# Editing a nanobody against an Aerococcus MurR/RpiR regulator

The surface covered by the binder is largely helical and mixes hydrophobic with charged side chains, drawn from the N-terminal and C-terminal parts of the target sequence. The target is a MurR/RpiR family transcriptional regulator from Aerococcus, possibly a single domain of it, and the binder is a nanobody.

Target sequence: MSWRKFLILIERLESKEGFTNSERQIADYILKNPTNIQNLTATELGSNSYTSEATVLRLCQKLDLSGYSDLRMTLIKEISEKID

Starting binder: QVQLQESGGGLVQAGGSLRLSCAASGTTSNLGRMGWYRQAPGKEREFVATISDVGSPDYADSVKGRFTISRDNAKNTVYLQMNSLKPEDTAVYYCAVLDFGDSLHLYWGQGTQVTVSS

The predicted pose of the binder on its target:
Amino acid sequence: MSWRKFLILIERLESKEGFTNSERQIADYILKNPTNIQNLTATELGSNSYTSEATVLRLCQKLDLSGYSDLRMTLIKEISEKID
Amino acid sequence: QVQLQESGGGLVQAGGSLRLSCAASGTTSNLGRMGWYRQAPGKEREFVATISDVGSPDYADSVKGRFTISRDNAKNTVYLQMNSLKPEDTAVYYCAVLDFGDSLHLYWGQGTQVTVSS
Repeated sequence: MSWRKFLILIERLESKEGFTNSERQIADYILKNPTNIQNLTATELGSNSYTSEATVLRLCQKLDLSGYSDLRMTLIKEISEKID
Repeated sequence: QVQLQESGGGLVQAGGSLRLSCAASGTTSNLGRMGWYRQAPGKEREFVATISDVGSPDYADSVKGRFTISRDNAKNTVYLQMNSLKPEDTAVYYCAVLDFGDSLHLYWGQGTQVTVSS
């Protein structure tokens, strides 16, 4: 189920275990701005977190995701299901 | 910050029932999914049940038909009604709550022991 993948992702982003400093910056940006991700390309996420598209893609590989699209969809599904 | 308070654990004979509660307090205006996980000695933490902020439940196959998750959004409390308990259900049960506050954060409770004797 997509919610399981989402929760595992959040735990890894919070712990930052094994992340470089640049990867930590991306993780912090995502956690602080979860709704922004639905409108960002990998290049824009890199820019907004003061890193690069290449670093975003390396973080996705480290998280065992198939790419940035997989990261975005994993986050968007649970975020969009939170209806206030 | 969100604080979680679990209750309702204890010792029960096989076939019995328990009801777990987990109340979230603090900055609770943006809570999302709530759920229950469990960890038996020597095993990894495993999913038990989850419920979305709009009340959509999901269950592990091992508990379907025996356990019911529910939530009261006015009280920011999630419940797990556990019926037809088996010794295999013996574990520490953890509440997990997703918060969309200042930043996205997954909060875990301290755990409550459930022991099912044969």

Every structure and binding effect described here is computed, not measured. Numbering runs sequentially along each chain and follows no antibody scheme. All edits are in the binder, and each variant is built on and compared with the incumbent, the best design so far.

## 1. Positions 53, 103 and 106

The edits are p.Asp53Gly in CDR2 and p.Ser103His and p.Leu106Val in CDR3. Asp53 rests against target Lys82, Ser103 against target Lys32, and the Leu106 backbone hydrogen-bonds to target Glu14. These edits are predicted to strengthen binding, and all carry forward.

Gly53 makes little contact, while His103 keeps the Lys32 contact. Val106 retains the hydrogen bond and adds packing on target Leu7 and Ile10. That hydrophobic contact may help, although no edit is isolated.

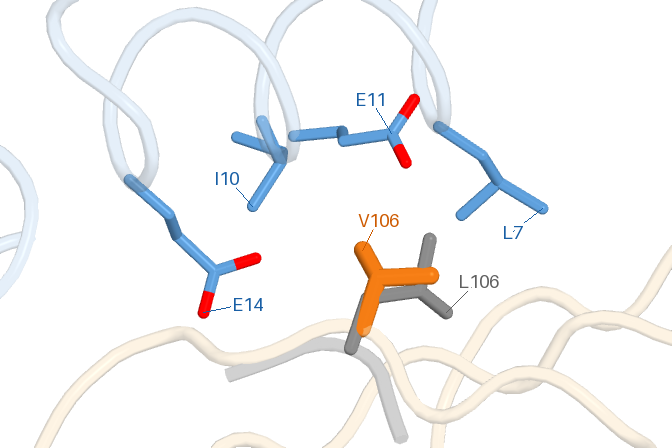
The p.Leu106Val site, with the old side chain gray, the new one orange, and target Leu7, Ile10, Glu11 and Glu14 blue. The close-ups each come from a single predicted structure, whose polar contacts are dashed; some don't hold up in repeat predictions, and the text doesn't count them.

## 2. Positions 100, 103 and 105

This variant combines p.Phe100Arg, p.His103Pro and p.His105Thr. Phe100 lies against target Glu78, Ile79 and Lys82, His103 against Lys32, and His105 hydrogen-bonds to Glu14. With these edits, the binder is expected to bind far less tightly.

The pose shifts, Arg100 pairs with target Glu11 and Glu14, and Pro103 and Thr105 hold no stable contact. The new salt bridges apparently cannot replace the original packing.

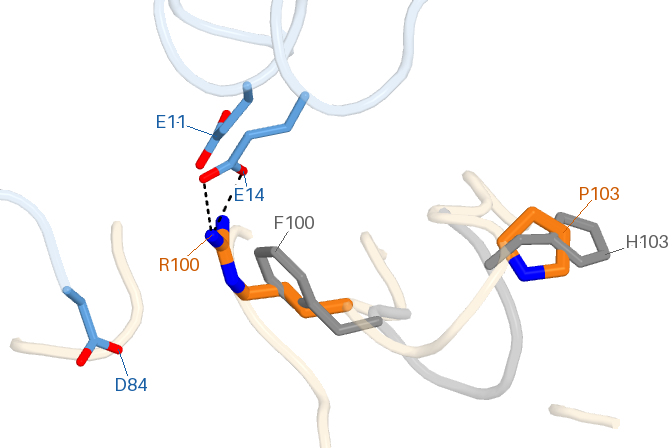
Edits p.Phe100Arg and p.His103Pro, with the old binder overlaid on the new pose, and target Glu11, Glu14 and Asp84.

## 3. Positions 33, 103 and 104

Here p.Arg33Ser in CDR1 joins p.His103Glu and p.Leu104Tyr. Arg33 covers target Trp3, Phe6 and Leu7 and forms a salt bridge with Glu78. His103 meets target Lys32, and Leu104 sits against target Ile10, Leu31 and Pro34. Computationally, the variant binds much less favorably than the incumbent.

No reliable pose emerges. Serine offers neither the reach nor the charge of arginine, which may contribute.

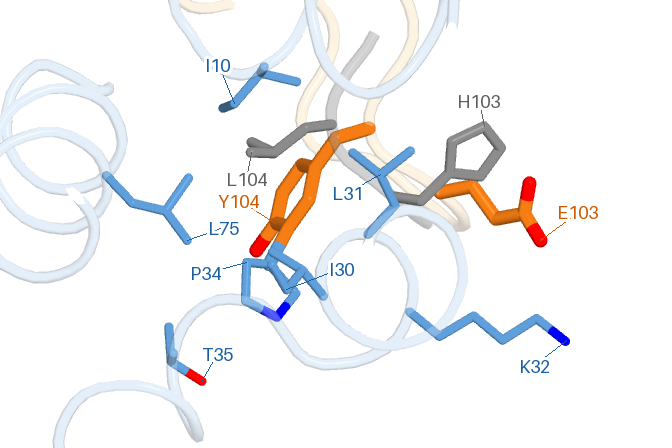
Edits p.Leu104Tyr and p.His103Glu near target Ile10, Leu31, Lys32 and Pro34.

## 4. Positions 30, 50 and 53

The edits are p.Asn30Leu, p.Thr50Leu and p.Gly53Ala. Asn30 hydrogen-bonds to target Lys82, Thr50 contacts Trp3, and Gly53 grazes Glu81 and Ile83. It would seem that these leave predicted affinity far lower.

Leu30 touches Lys82 without bonding, Leu50 meets target Leu7 instead of Trp3, and Ala53 finds no steady partner. Binder Asp61 loses its salt bridge to target Arg4, suggesting that the added bulk disturbs neighboring contacts.

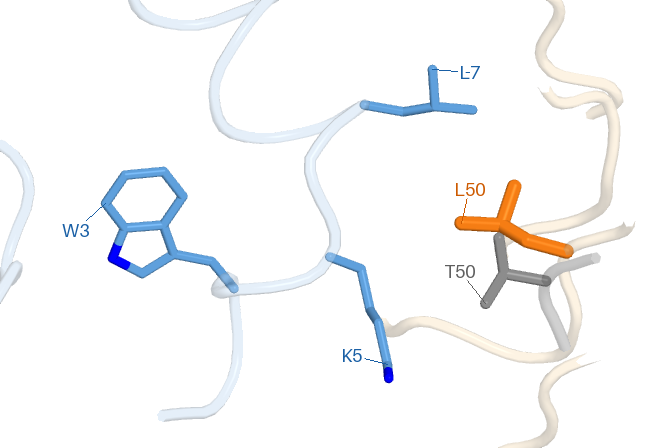
Edit p.Thr50Leu beside target Trp3, Lys5 and Leu7.

## 5. Positions 33, 50 and 102

Edits p.Arg33Tyr, p.Thr50Phe and p.Asp102Trp introduce aromatic rings. Arg33 and Thr50 both contact target Trp3, while Asp102 only brushes Lys32. Predicted binding after these edits is much weaker.

The binder cannot be placed confidently. Crowding around Trp3 and loss of arginine's pairing with target Glu78 are plausible causes.

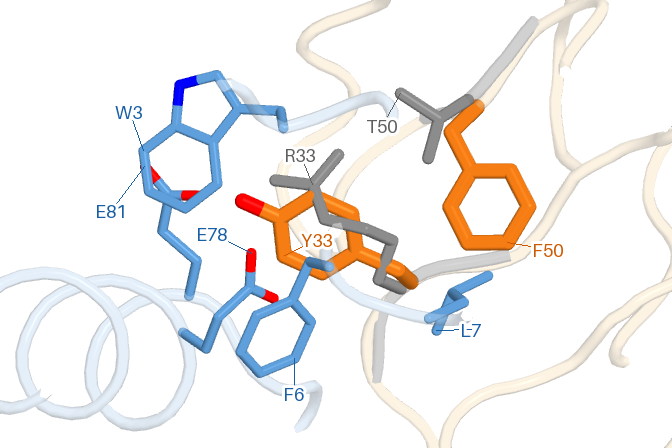
Edits p.Arg33Tyr and p.Thr50Phe, overlaid on the earlier pose, with target Trp3, Phe6, Leu7 and Glu78.

## 6. Positions 30, 100 and 105

This variant carries p.Asn30Ser, p.Phe100Val and p.His105Thr. Asn30 and His105 hydrogen-bond to target Lys82 and Glu14, respectively, and Phe100 covers Glu78, Ile79 and Lys82. The edits are predicted to leave binding about as it is, and the incumbent stays.

Val100 still reaches Ile79 and Lys82, whereas Ser30 and Thr105 make only glancing contact. The aromatic rings at 100 and 105 appear dispensable.

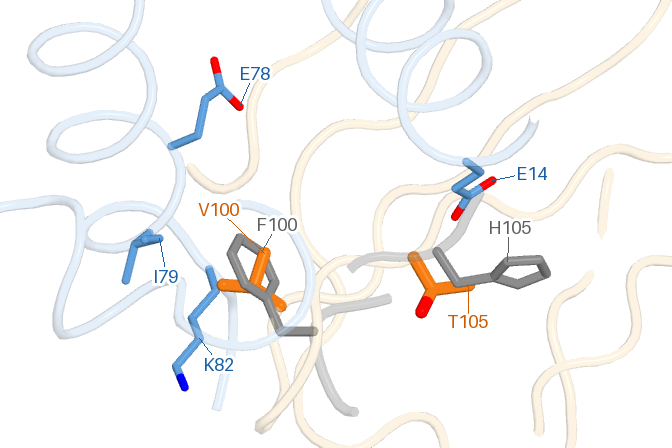
Edits p.Phe100Val and p.His105Thr with target Glu14, Glu78, Ile79 and Lys82.

## 7. Positions 31, 100 and 102

The edits are p.Leu31Met, p.Phe100Thr and p.Asp102Tyr. Binder Leu31 skims target Lys82 and Ile83, Phe100 covers Glu78, Ile79 and Lys82, and Asp102 brushes Lys32. With these edits, the binder is expected to bind less tightly.

Met31 and Tyr102 remain peripheral, and Thr100 keeps only Lys82. Threonine resembles valine in shape but is polar, so it may suit Ile79 poorly.

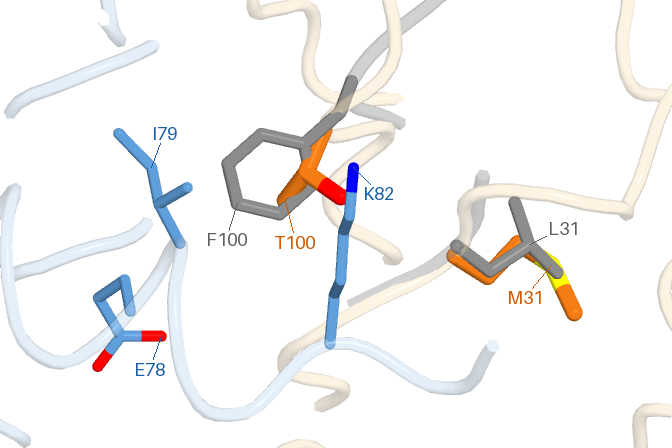
Edits p.Phe100Thr and p.Leu31Met with target Glu78, Ile79 and Lys82.

## 8. Positions 100, 104 and 106

Here p.Phe100Leu accompanies p.Leu104Val and p.Val106Tyr. Phe100 contacts target Glu78, Ile79 and Lys82; Leu104 contacts target Ile10, Leu31 and Pro34; and Val106 contacts Leu7 and Ile10. In the computed comparison, the variant binds far less favorably than the incumbent.

The binder moves. Leu100 keeps only Ile79, Val104 loses packing on target Leu31, and Tyr106 loses Leu7. Side-chain shape probably matters alongside hydrophobicity.

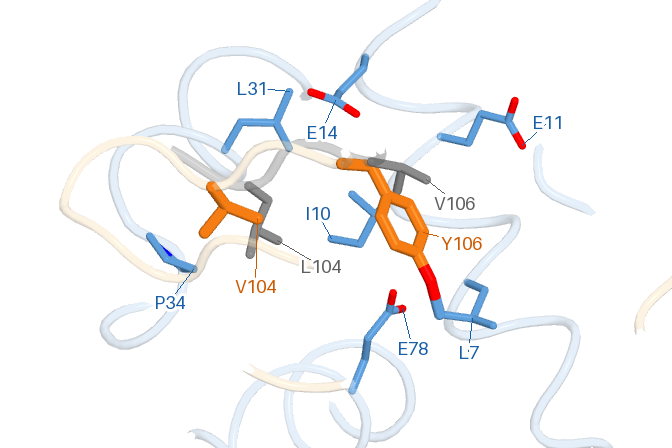
Edits p.Leu104Val and p.Val106Tyr with target Leu7, Ile10, Leu31 and Pro34.

## 9. Positions 58, 96 and 106

The edits are p.Asp58Tyr, p.Ala96Ile and p.Val106Glu. Asp58 pairs with target Arg4, Ala96 grazes Leu7, and Val106 rests on Leu7 and Ile10. These would seem to leave predicted affinity much lower.

The pose is uncertain. Tyrosine cannot form the salt bridge, and Glu106 would bring negative charge near target Glu11 and Glu14.

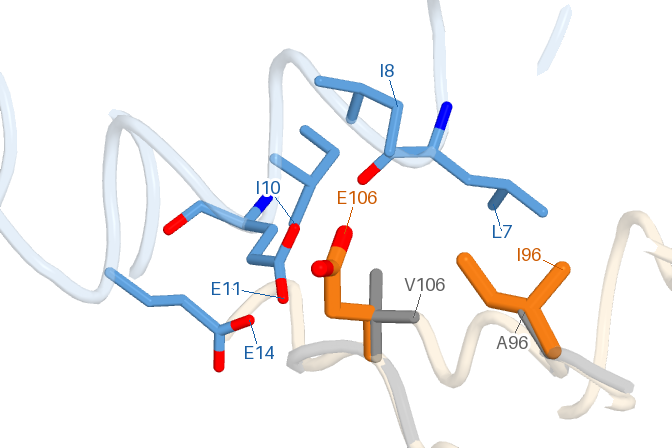
Edits p.Val106Glu and p.Ala96Ile, overlaid on the earlier pose, with target Leu7, Ile10, Glu11 and Glu14.

## 10. Positions 31, 100 and 104

This variant combines p.Leu31Phe, p.Phe100Val and p.Leu104Glu. Binder Leu31 and Phe100 lie by target Lys82, and Leu104 lies against target Ile10, Leu31 and Pro34. Modelled binding afterward is far weaker.

No dependable pose results. Since Val100 is tolerated in variant 6, the likelier causes are Phe31 or the charge of Glu104 on a hydrophobic patch.

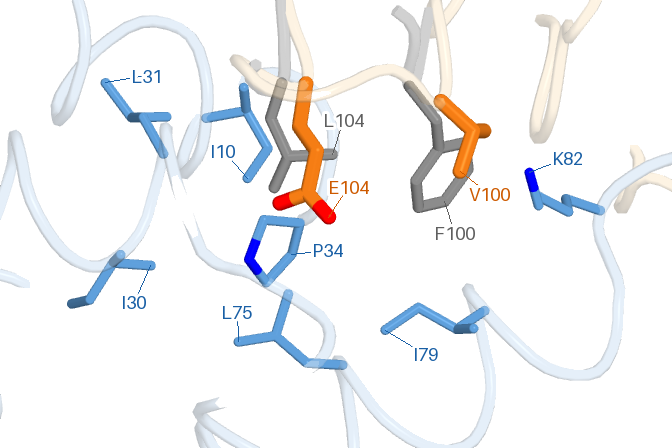
Edits p.Leu104Glu and p.Phe100Val, overlaid on the earlier pose, with target Ile10, Leu31, Pro34 and Ile79.

## 11. Positions 33, 58 and 105

The edits are p.Arg33Phe, p.Asp58Glu and p.His105Tyr. The old residues make polar contacts with target Glu78, Arg4 and Glu14, respectively. The changes are predicted to weaken binding greatly.

Placement is again unreliable, as with every replacement of Arg33. Its combination of charge and packing may be hard to reproduce, though it never changes alone.

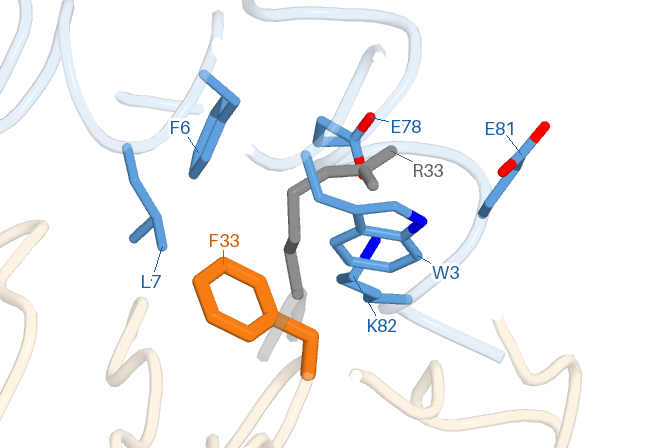
Edit p.Arg33Phe with target Trp3, Phe6, Leu7 and Glu78.

## 12. Positions 31, 53 and 103

Here the edits are p.Leu31Ile, p.Gly53Arg and p.His103Leu. Binder Leu31 and Gly53 lightly touch target Ile83, and His103 meets Lys32. With these edits, the binder is expected to bind much less tightly.

No trustworthy pose forms, and the modest original contacts do not explain so large a loss.

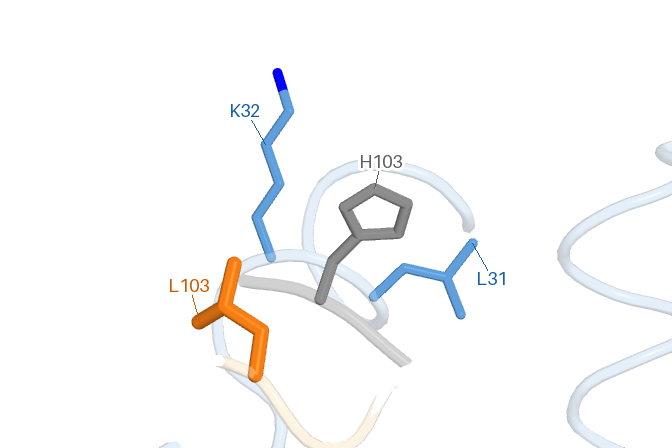
Edit p.His103Leu beside target Leu31 and Lys32.

## 13. Positions 100, 105 and 106

This variant carries p.Phe100Val, p.His105Thr and p.Val106Leu. Phe100 covers target Glu78, Ile79 and Lys82, His105 bonds to Glu14, and Val106 rests on Leu7 and Ile10. Computationally, it binds more favorably than the incumbent, and all the edits carry forward.

Val100 contacts Ile79 and Lys82 and adds a backbone hydrogen bond to Lys82. Thr105 only skims Glu14, while Leu106 meets target Leu7 and Glu11 and keeps the backbone bond to Glu14. The advantage over variant 6 could come from restoring Leu106, retaining Asn30, or both.

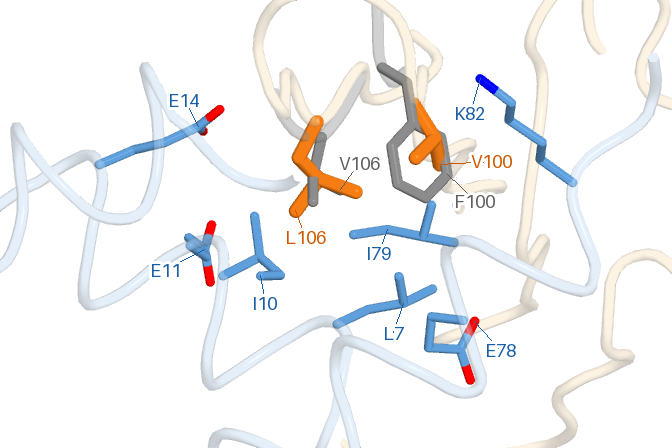
Edits p.Val106Leu and p.Phe100Val with target Leu7, Glu11, Glu14, Ile79 and Lys82.

## 14. Positions 59, 105 and 106

The edits are p.Tyr59Arg, p.Thr105Ile and p.Leu106Arg. Tyr59 grazes target Arg4, Thr105 skims Glu14, and Leu106 contacts Leu7 and Glu11. It would seem that these leave predicted affinity far lower.

The pose is unresolved. Arg59 may repel Arg4, and Arg106 may fit Leu7 poorly despite the nearby glutamates.

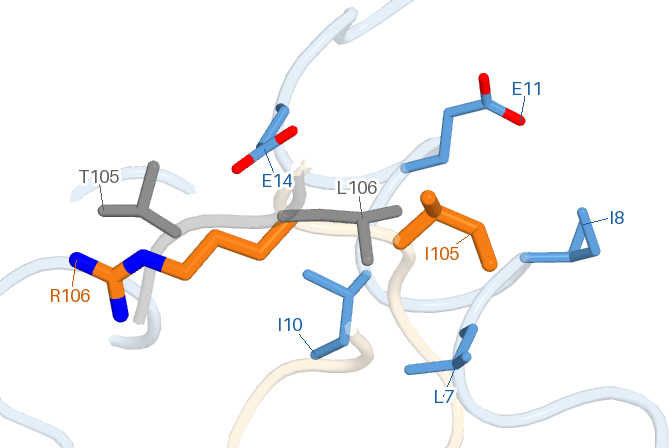
Edits p.Leu106Arg and p.Thr105Ile, overlaid on the earlier pose, with target Leu7, Glu11 and Glu14.

## 15. Positions 50, 58 and 101

Here p.Thr50Val joins p.Asp58Ile and p.Gly101Ser. Thr50 brushes target Trp3, Asp58 forms a salt bridge with Arg4, and Gly101 grazes Pro34. Predicted binding after these edits is much weaker.

No confident arrangement appears. Every variant replacing Asp58 fares this way, even with glutamate, so both its charge and its length may matter.

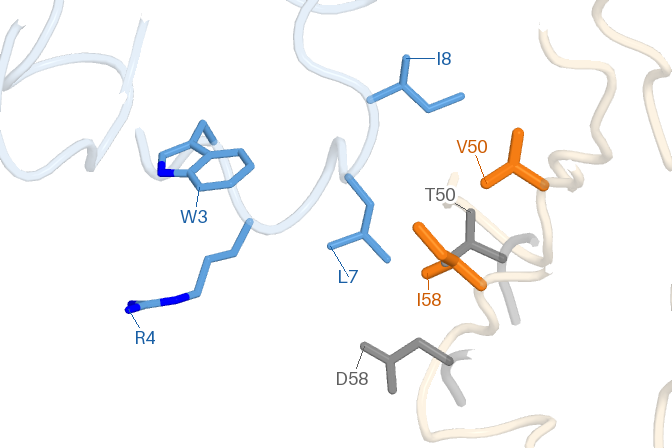
Edits p.Thr50Val and p.Asp58Ile with target Trp3, Arg4, Leu7 and Ile8.

## 16. Positions 52, 54 and 105

The edits are p.Ser52Asp, p.Val54Ile and p.Thr105Met. Ser52 skims target Glu81, Val54 rests against it, and Thr105 skims Glu14. These edits are predicted to weaken binding sharply.

Asp52 puts negative charge beside Glu81, and Ile54 and Met105 make only faint contact. Repulsion may dislodge this region, since binder Val100 also loses its packing on target Ile79 and its bond to Lys82.

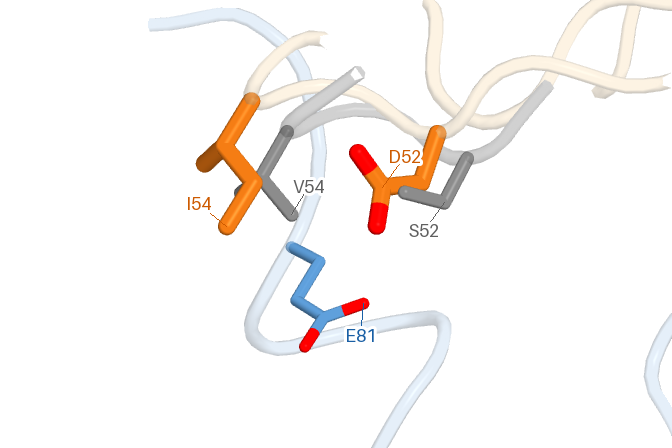
Edits p.Val54Ile and p.Ser52Asp beside target Glu81.

## 17. Positions 100, 104 and 106

This variant combines p.Val100Tyr, p.Leu104Met and p.Leu106Phe. Val100 contacts target Ile79 and Lys82, Leu104 contacts target Leu31 and Pro34, and Leu106 contacts Leu7 and Glu11. With these edits, the binder is expected to bind far less tightly.

Met104 and Phe106 reach target Phe6, but the pose shifts. Tyr100 lacks the backbone bond to Lys82, and binder Leu31 loses its backbone bond to target Ile83. The larger side chains may pry the binder out of position.

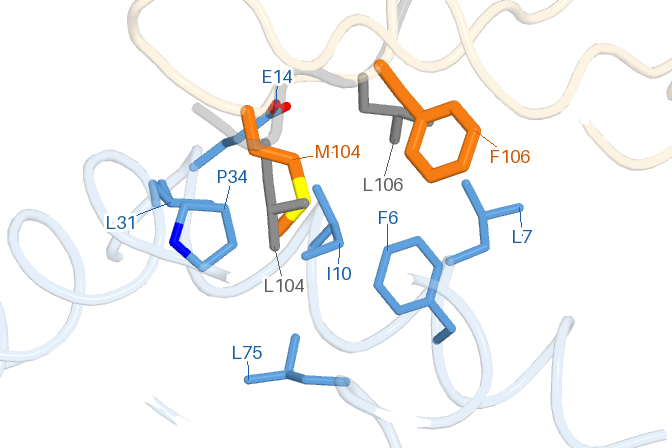
Edits p.Leu104Met and p.Leu106Phe with target Phe6, Leu7, Ile10, Leu31 and Pro34.

## What the predictions favor

Variant 13 is the best design overall, with a confidently predicted interface. It differs from the start by p.Asp53Gly, p.Phe100Val, p.Ser103His and p.His105Thr.

Final binder: QVQLQESGGGLVQAGGSLRLSCAASGTTSNLGRMGWYRQAPGKEREFVATISGVGSPDYADSVKGRFTISRDNAKNTVYLQMNSLKPEDTAVYYCAVLDVGDHLTLYWGQGTQVTVSS

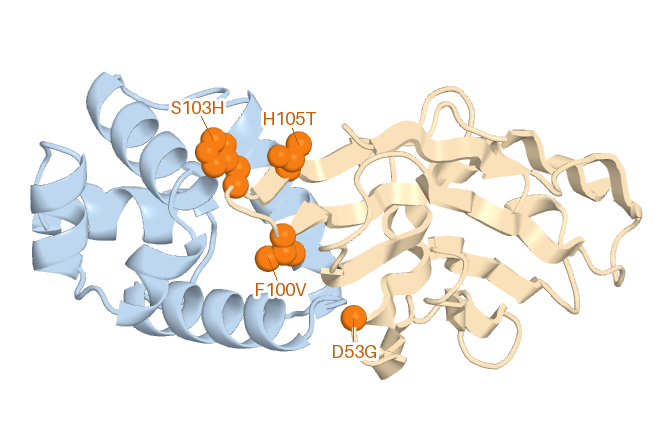
The final complex, with the target pale blue, the binder pale orange, and side chains that differ from the start as orange spheres.

The predictions favor aliphatic CDR3 side chains on the target's hydrophobic patches: Leu98 on Phe6 and Ile10, Val100 on Ile79, Leu104 on target Leu31 and Pro34, and Leu106 on Leu7. The binder backbone at 100, 104 and 106 also hydrogen-bonds to target Lys82, Leu31 and Glu14, respectively.

Around these patches, the favored design matches charges. Binder Arg33 pairs with target Glu78 while covering Trp3, Phe6 and Leu7, Asp58 and Asp61 pair with target Arg4, and Arg45 pairs with target Glu11. Polar Asn30 bonds to target Lys82.

The predictions disfavor replacing binder Arg33, Asp58 or Leu104, adding bulk at 50, placing charges at 100, 104 or 106, or putting aromatic rings at 104 or 106. They also disfavor an acid beside target Glu81. Because edits always come in groups, each preference remains an inference.